Side-chain preferences of a nanobody against the UPF0178 protein AWM68_16165

A phenylalanine near the end of a helix lay at the heart of the site examined on AWM68_16165, a UPF0178 protein from Bacillaceae. A second helix and several loop residues completed the site. The binder was a nanobody of 122 residues. All structures and binding effects described here came from computation, and none from measurement.

Target sequence: MEKLIGNVFVDADACPVVIKEEINKFSKKFNFEPIFVTSYAHASSTDQPGRWILVDASPEEVDLYIHNHSKQNDLVVTQDHALASLLLSKGVYVITPRGKQFQENEMERVLHERYMSAKARRSGKHSKGPAKFKKEDTERFCTVFCEILSNVEGK

Starting nanobody sequence: QVQLVESGGGLVQPGGSLRLSCAASGFTIDNAIMGWYRQAPGKQRELVARFIPDILSTYADSVKGRFTISGDNAKNTVYLQMNSLKPEDTAVYYCNAHRVRIRGSPPGGDYWGQGTQVTVSS

A model of the two together, with the target as the first chain:
Amino acid sequence: MEKLIGNVFVDADACPVVIKEEINKFSKKFNFEPIFVTSYAHASSTDQPGRWILVDASPEEVDLYIHNHSKQNDLVVTQDHALASLLLSKGVYVITPRGKQFQENEMERVLHERYMSAKARRSGKHSKGPAKFKKEDTERFCTVFCEILSNVEGK
Amino acid sequence: QVQLVESGGGLVQPGGSLRLSCAASGFTIDNAIMGWYRQAPGKQRELVARFIPDILSTYADSVKGRFTISGDNAKNTVYLQMNSLKPEDTAVYYCNAHRVRIRGSPPGGDYWGQGTQVTVSS
Repeated sequence: MEKLIGNVFVDADACPVVIKEEINKFSKKFNFEPIFVTSYAHASSTDQPGRWILVDASPEEVDLYIHNHSKQNDLVVTQDHALASLLLSKGVYVITPRGKQFQENEMERVLHERYMSAKARRSGKHSKGPAKFKKEDTERFCTVFCEILSNVEGK
Repeated sequence: QVQLVESGGGLVQPGGSLRLSCAASGFTIDNAIMGWYRQAPGKQRELVARFIPDILSTYADSVKGRFTISGDNAKNTVYLQMNSLKPEDTAVYYCNAHRVRIRGSPPGGDYWGQGTQVTVSS
């Protein structure tokens, strides 16, 4: 059945501790083991429950691992827009730690907005930086994560 | 075999309260996404409250502050406490359970009770 969620991978280097804790609560409730991928530069964060994969500290090694090991119907938690674009093309579900689910029809707009923000910074115009992580972000993550699990399983 | 049995509906005056119960069998509510939905005549079924024990309770904007979802694992039962009821809350209320499977054997599923009528009128 194509509606079963496969593995759950987490880009742990860019994931707040509170979100990792919530993922572990979901894993106990729904009997899965999240796969946290982190670099050796952040190895101290591996003291939390779950399966941990340590990769070399060079840039993109976390992204490369997740891309190479994820399959259709897997779920990935990441904020990386380039990685998200690749994963969506493979039929992987992608959600950010703030609870935004990436969708393929939105990726051109999202990448364009990211380009414009970088261009504005180089030109001396400033865009707003990321807002501080709040309880509302955690609640949104849990709600959207729950919806992904529900829609794939309960369709 | 999964069953959901709602109870506690009835006729109540505006401003009154009711407590709906959903007794579950064939699975443990602690391992499911539980919800209450409602359907008024001529309208689509809408989410009222969603509940994942120890993780999350969410509510439709129209019921926030008035309705509370909760669970009792020992009785395998989910409740909807409805306070300050209004005529627009009149509907058939359905219990829903979604059993989530990420990997392995039998598929999860979406299960519905038969519903309980709530009528709010003066």

Residues are numbered sequentially along each chain, without an antibody numbering scheme. Every substitution was made in the nanobody, and each variant was compared with the parent, meaning the best design up to that point.

1. The first variant changed Asp30 to Gln in CDR1 and Val100 to Phe in CDR3. Asp30 had formed a salt bridge with target Lys29, while Val100 had rested against target Phe30 and Leu149. The pair was computed to be unfavorable, and the starting design remained the parent. No reliable binding pose emerged. The lost charge or the bulk of the new ring may have been responsible, but the two could not be separated.

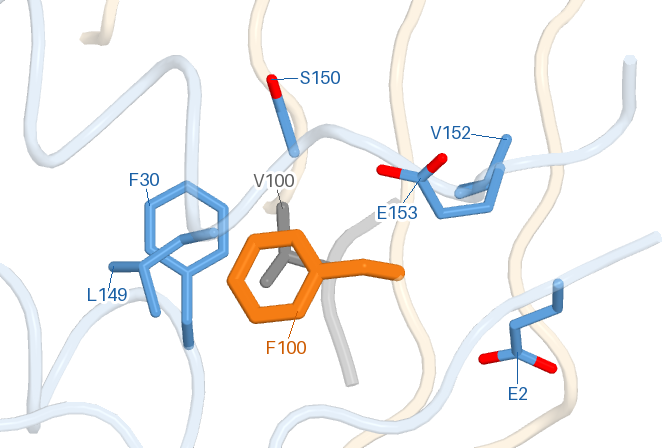
Val100 to Phe near target Phe30, Leu149 and Ser150, with the old side chain in gray, the new one in orange and target residues in blue. Only one of the repeated predictions is pictured each time, with dashes for its possible hydrogen bonds; the text goes by what most predictions agree on, which may be fewer bonds.

2. Asn31, a CDR1 residue that only grazed target Lys29 and Phe30, was changed to Val. This substitution was expected to hurt binding and was dropped. The variant could not be placed on the target with confidence. Such light contacts did not explain the result, although a β-branched, nonpolar side chain may have suited the loop poorly.

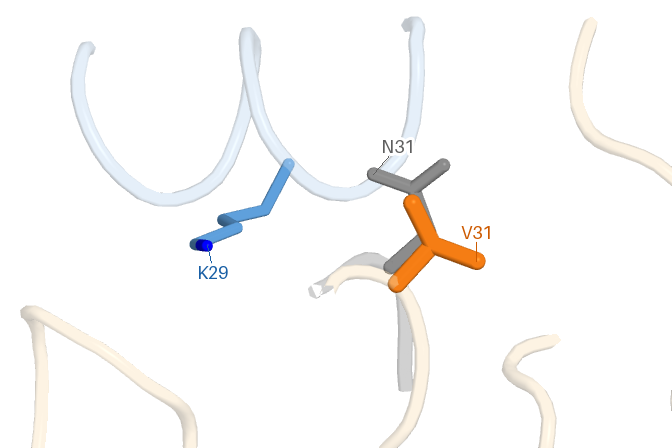
Asn31 to Val beside target Lys29.

3. Two CDR3 residues without lasting target contacts were replaced, Ser105 to Gly and Asp110 to Asn. Together they were computed to be favorable, and this variant became the parent. Gly105 still had no stable partner and Asn110 merely brushed target Gly154, but nanobody Arg101 now lay against target Glu2 and formed a backbone-to-backbone hydrogen bond with target Ile5. The benefit may have been indirect, with added flexibility or the removal of a negative charge letting CDR3 settle along the target's N-terminal segment.

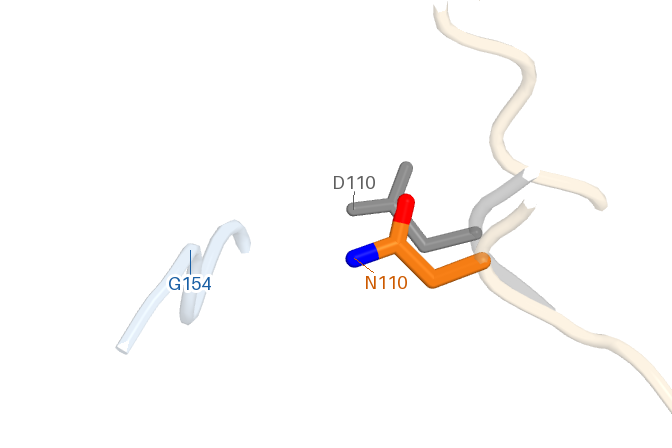
Asp110 to Asn near target Gly154.

4. Asn31 to Trp was combined with Leu56 to Asn. Whereas Asn31 lay at the fringe of the interface, Leu56 in CDR2 sat against Cys142, Thr143 and Cys146 of the target's C-terminal helix. The computed effect was strongly unfavorable, so the parent stood. No dependable pose was found. An amide would be a poor match for that largely nonpolar patch, though the large indole at position 31 could also have been at fault.

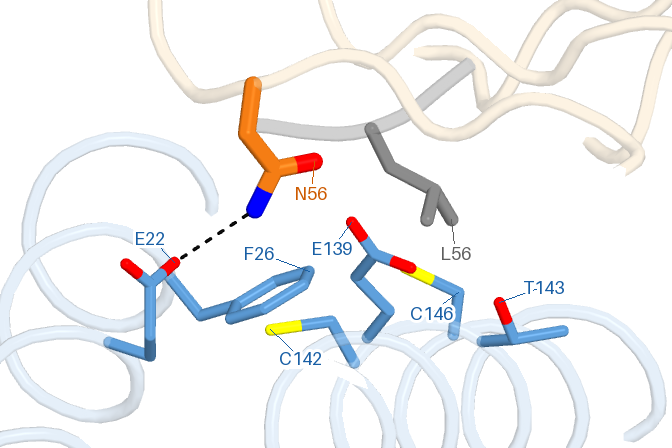
Leu56 to Asn, with target Phe26, Cys142, Thr143 and Cys146.

5. The next variant carried Leu56 to Ala and Arg101 to His. Leu56 had covered the same helical patch, and Arg101 had contacted target Leu4, paired its backbone with target Ile5 and made a salt bridge to target Glu2. These changes were expected to hurt considerably and were not kept. Ala56 hardly reached target Cys142. His101 preserved the Leu4 contact and the backbone bond but lost Glu2. Reduced nonpolar burial, the missing ion pair or both probably accounted for the decline.

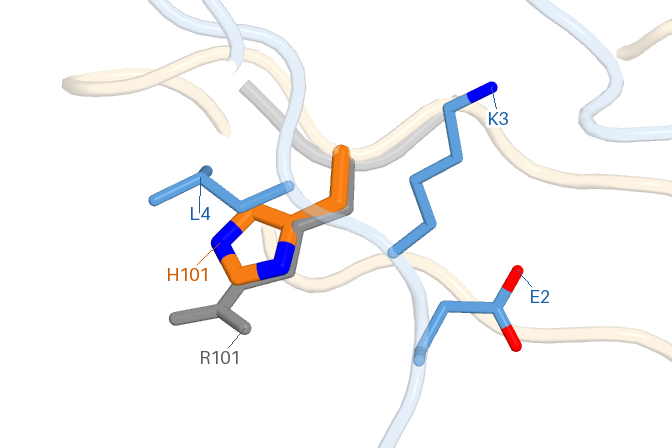
Arg101 to His beside target Glu2, Lys3 and Leu4.

6. Val100, lodged against target Phe30 and Leu149, was changed to Pro. The substitution was expected to help, and it was carried forward. Pro100 touched the same residues, while nanobody Ile55 gained a contact with target Cys142 and nanobody His98 a hydrogen bond to target Glu2. Proline is compact and nonpolar like valine but also restricts the backbone, so it may have held CDR3 in a shape suited to the site.

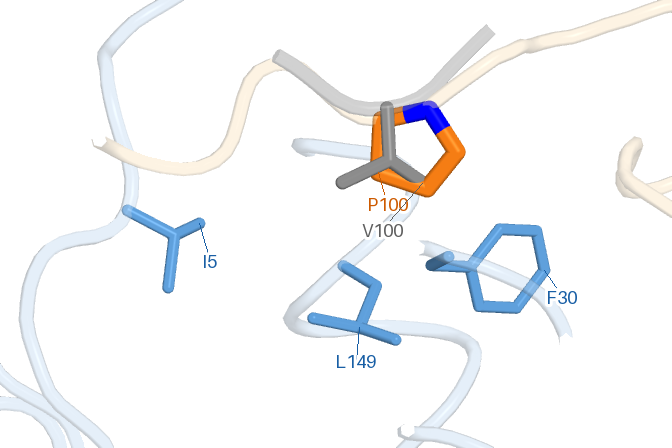
Val100 to Pro, with target Ile5, Phe30 and Leu149.

7. Thr58 to Phe was paired with Arg103 to Pro. Thr58 in CDR2 had leaned on target Thr143. Arg103 had lain along target Leu4 and Gly6, with a backbone hydrogen bond to target Ile5 and a salt bridge to target Asp74. The combination was computed to be highly unfavorable and was discarded. Phe58 retained the Thr143 contact, but Pro103 only skimmed target Asn31. Nanobody Arg101 also lost its backbone bond to Ile5, and His98 its bond to Glu2. Proline has neither a backbone NH nor a charge, which made it the likelier cause.

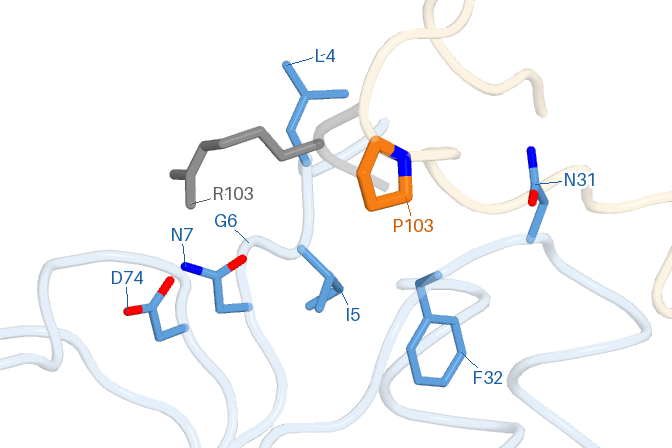
Arg103 to Pro, with target Leu4, Ile5, Gly6, Asn31 and Asp74.

8. Thr58, the neighbor of target Thr143, was next changed to Tyr on its own. The computed effect was essentially neutral, and the parent was retained. Tyr58 met the same threonine and found no new partner. The position evidently had room for an aromatic ring, which pointed further toward Pro103 as the problem in the preceding variant.

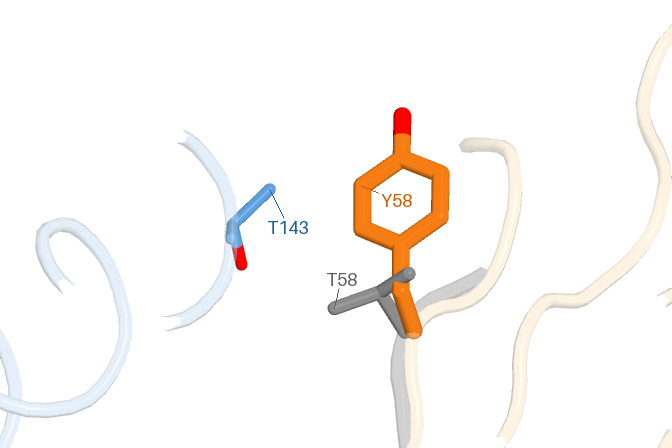
Thr58 to Tyr beside target Thr143.

9. Each CDR received a substitution: Ala32 to Tyr, Pro53 to Glu and His98 to Ile. Ala32 had been in marginal contact with target Phe30, and Pro53 had made a backbone hydrogen bond to target Lys29. His98 had rested on target Ser150 and hydrogen-bonded to its backbone and to target Glu2. The set was computed to be favorable and defined the new parent. Tyr32 stayed peripheral, Ile98 kept the Ser150 contact without the hydrogen bonds, and Glu53 added a salt bridge to Lys29 while keeping the backbone bond. Nanobody Arg99 now engaged the Lys29 backbone and Phe30. In exchange, the nanobody lost the Asp30 salt bridge and the contacts of Ile52 with target Phe26 and Ile55 with target Cys142. A better fit around Lys29 and Phe30 was plausible, but no single substitution could be credited.

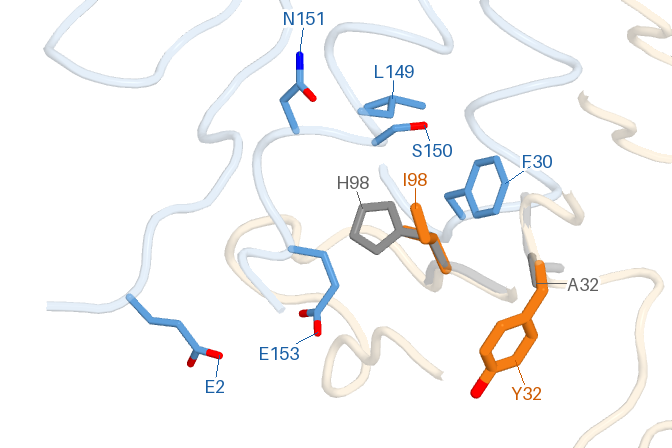
His98 to Ile and Ala32 to Tyr, with target Glu2, Phe30, Leu149 and Ser150.

10. Ile55 in CDR2, which lay against target Lys25 and Phe26, was shortened to Val. This was expected neither to help nor to hurt appreciably, and Ile55 stayed. Val55 reached both residues, suggesting that either branched side chain sufficed. Nanobody Ile52 regained target Phe26, while Leu56 lost target Thr143 and Arg99 its recent contacts, with little net consequence.

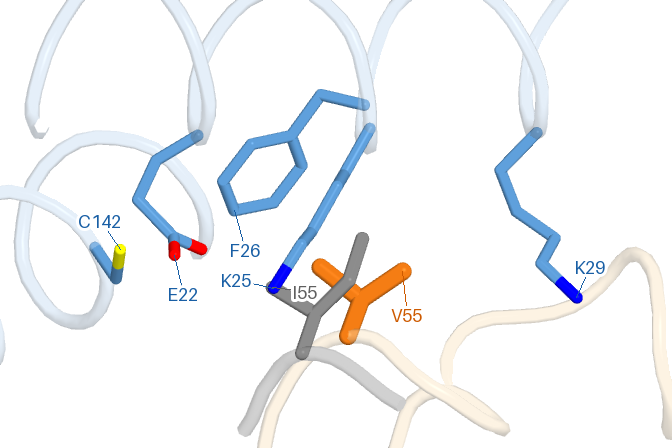
Ile55 to Val, with target Lys25, Phe26 and Lys29.

11. Asn31 to Gln was tested together with Thr58 to Tyr. The original residues had lightly touched target Lys29 and Phe30 and rested on target Thr143, respectively. Computed binding was about the same, leaving the parent in place. Both new side chains reproduced the old contacts, while nanobody Ile52 picked up target Phe26 and Ile33 lost target Leu149. Unlike valine, glutamine conserved the neutral amide at position 31, which may explain why it was tolerated.

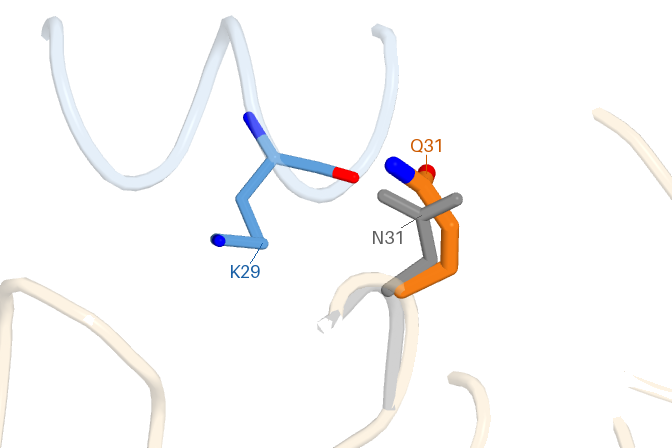
Asn31 to Gln beside target Lys29.

12. This variant combined Thr58 to Ser, Arg99 to Lys and Pro100 to Ser. On the target, Thr58 had touched Thr143, Arg99 had engaged Phe30 and the Lys29 backbone, and Pro100 had spanned Phe30 and Leu149. The three together were expected to hurt substantially, and none was adopted. Ser58 scarcely reached Thr143, Lys99 had no persistent partner, and Ser100 kept only Phe30. Nanobody Arg101 shifted from target Leu4 toward Lys3, Ile5 and Ile148, Ile33 lost Leu149, and Glu53 lost its backbone bond to Lys29. Since Arg99 had shed its contacts harmlessly in variant 10, the flexible, polar Ser100 was a reasonable, though unproven, suspect.

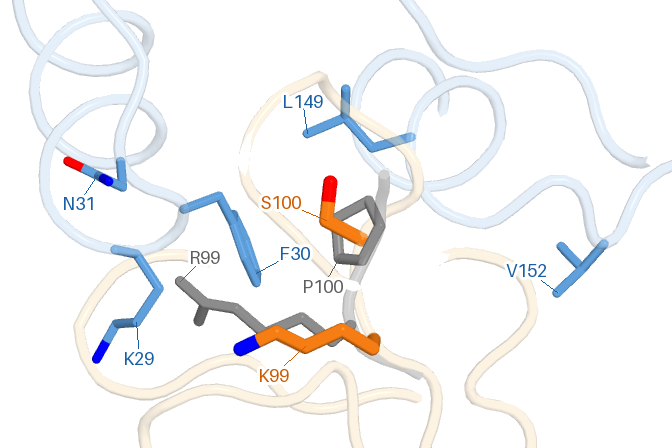
Arg99 to Lys and Pro100 to Ser, with target Lys29, Phe30 and Leu149.

13. Leu56 to Phe and Pro100 to Leu enlarged two nonpolar residues, the first lying on target Cys142, Thr143 and Cys146 and the second on target Phe30 and Leu149. The result was computed to be markedly unfavorable, and the parent was unchanged. Both kept their partners, with Phe56 also reaching target Phe26 and Leu100 target Ser150. Nanobody Ile52 moved from Cys146 toward Phe26, Ile33 lost Leu149, and Arg99 lost its hydrogen bond. The extra bulk may have displaced neighbors in an already close fit, and the constraint of proline was gone as well.

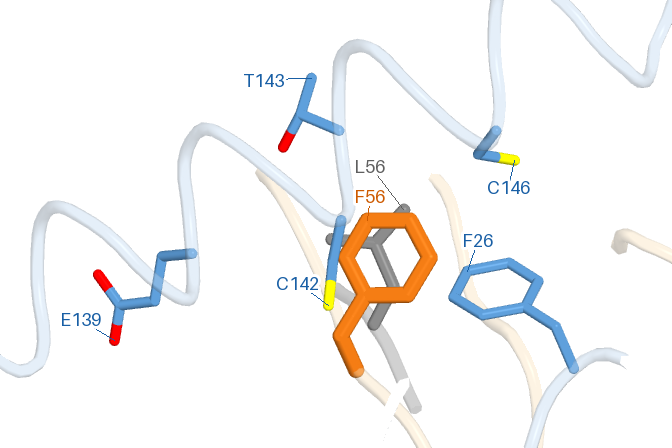
Leu56 to Phe, with target Phe26, Cys142, Thr143 and Cys146.

14. Glu53 was changed to Ala and Ile102 to Met. Glu53 had held target Lys29 through a salt bridge and a backbone hydrogen bond, and Ile102 had abutted target Phe32. Little change in binding was expected, so the parent was kept. Ala53 preserved the backbone bond, and Met102 touched target Ile5 as well as Phe32. Nanobody Arg99 lost target Phe30, while Asp30 resumed its salt bridge with Lys29, suggesting that either acidic residue could serve this lysine.

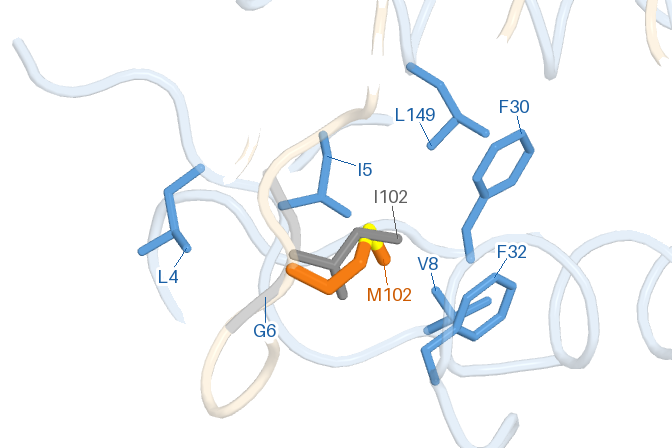
Ile102 to Met, with target Ile5, Phe30, Phe32 and Leu149.

15. Asn31 to Asp, Pro100 to Tyr and Gly109 to Ala were introduced together. Pro100 had sat on target Phe30 and Leu149, whereas Asn31 had only brushed target Lys29 and Phe30, and Gly109 target Glu153. A strongly unfavorable effect was computed, and the variant was set aside. As with Phe100 earlier, no convincing pose was obtained. Crowding by an aromatic ring at position 100 would fit both cases, but neither isolated it.

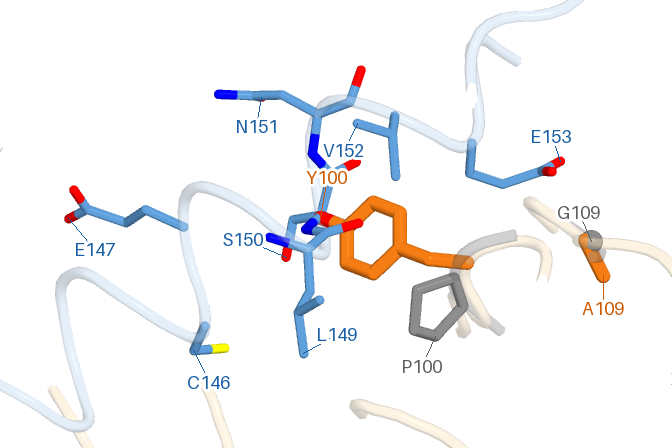
Pro100 to Tyr and Gly109 to Ala, laid onto the parent's pose, with target Leu149, Ser150 and Glu153.

16. Tyr32 to Ser accompanied Arg103 to Glu and Gly105 to Ser. Tyr32 had grazed target Phe30, and Gly105 had lacked a regular partner. Arg103 had engaged target Leu4, Ile5 and Gly6 and formed a salt bridge with target Asp74, despite the nearby positive charge of target Lys71. The changes were expected to hurt and were not retained. Ser32 remained marginal, and Ser105 met target Asn31. Glu103 kept Gly6 and the backbone bond to Ile5 but lost Leu4 and the salt bridge. Nanobody Ile52, Ile55 and Ile102 gained contacts, while Ile33 and Arg99 lost some. Reversing the charge near Asp74 was a plausible cause, although two earlier substitutions were undone or replaced at the same time.

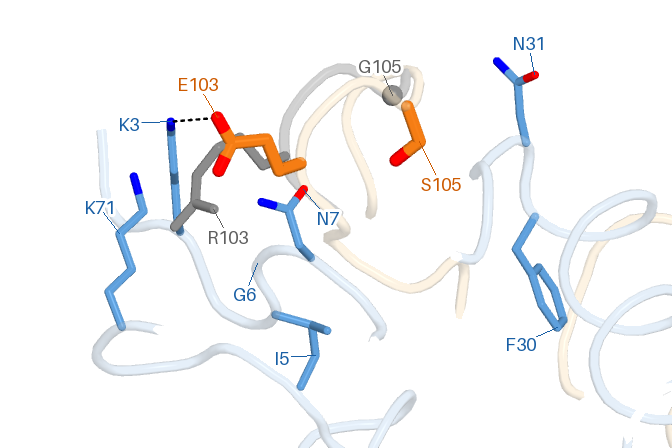
Arg103 to Glu and Gly105 to Ser, with target Ile5, Gly6, Asn31 and Lys71.

17. Ile52 to Arg was combined with Gly109 to Leu. Ile52 in CDR2 had nestled against target Lys29, Phe30 and Cys146, while Gly109 had only just reached target Glu153. This pair was computed to be very unfavorable, and the parent stood. The complex had no well-defined pose. A long, charged side chain would be hard to accommodate between the two helices, though replacing a glycine could also have distorted CDR3.

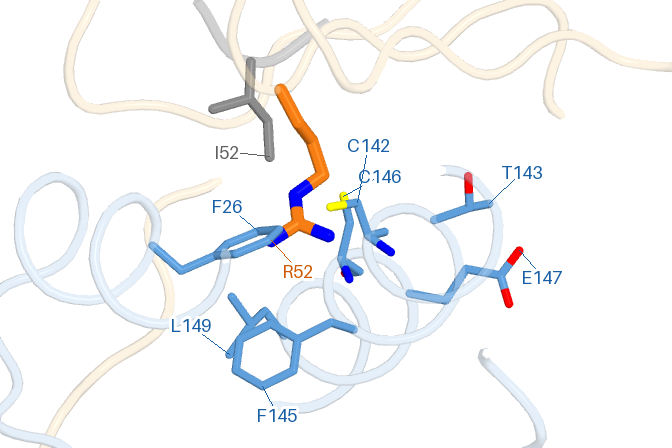
Ile52 to Arg, laid onto the parent's pose, with target Phe26, Cys142, Cys146 and Leu149.

Variant 9 was the best design overall. It carried Ala32 to Tyr, Pro53 to Glu, His98 to Ile, Val100 to Pro, Ser105 to Gly and Asp110 to Asn. Its interface was modelled with confidence, and its predicted binding was far better than that of the starting nanobody.

Final nanobody sequence: QVQLVESGGGLVQPGGSLRLSCAASGFTIDNYIMGWYRQAPGKQRELVARFIEDILSTYADSVKGRFTISGDNAKNTVYLQMNSLKPEDTAVYYCNAIRPRIRGGPPGGNYWGQGTQVTVSS

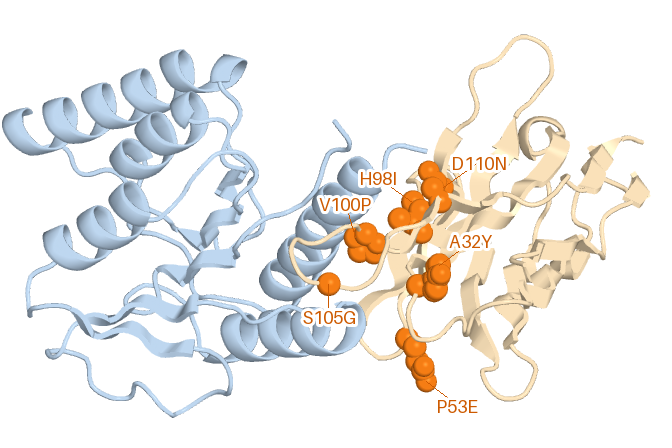
The whole final complex, with the target in pale blue, the nanobody in pale orange and the side chains that differ from the start as orange spheres.

The predictions favored aliphatic side chains of moderate size over the target surface formed by Phe26, Phe30, Cys142, Cys146 and Leu149. Nanobody Ile33, Ile52, Ile55, Leu56 and Pro100 carried this part of the interface, with Ile98 on target Ser150 and Ile102 on target Phe32. Proline at position 100 was the only gain traced to a single substitution. Around this core, the modelled complexes favored an acidic residue at nanobody position 30 or 53 facing target Lys29, backbone pairing of positions 101 and 103 with target Ile5, and an arginine at 103 reaching target Asp74. Valine at 55, tyrosine at 58, glutamine at 31 and methionine at 102 appeared to be tolerated.

The predictions argued against valine at nanobody position 31. Less certainly, because these were tested only in combination, they also disfavored larger or polar residues at 100, smaller, polar or aromatic replacements for Leu56, arginine at 52, histidine at 101, proline or glutamate at 103, and the loss of Gly109.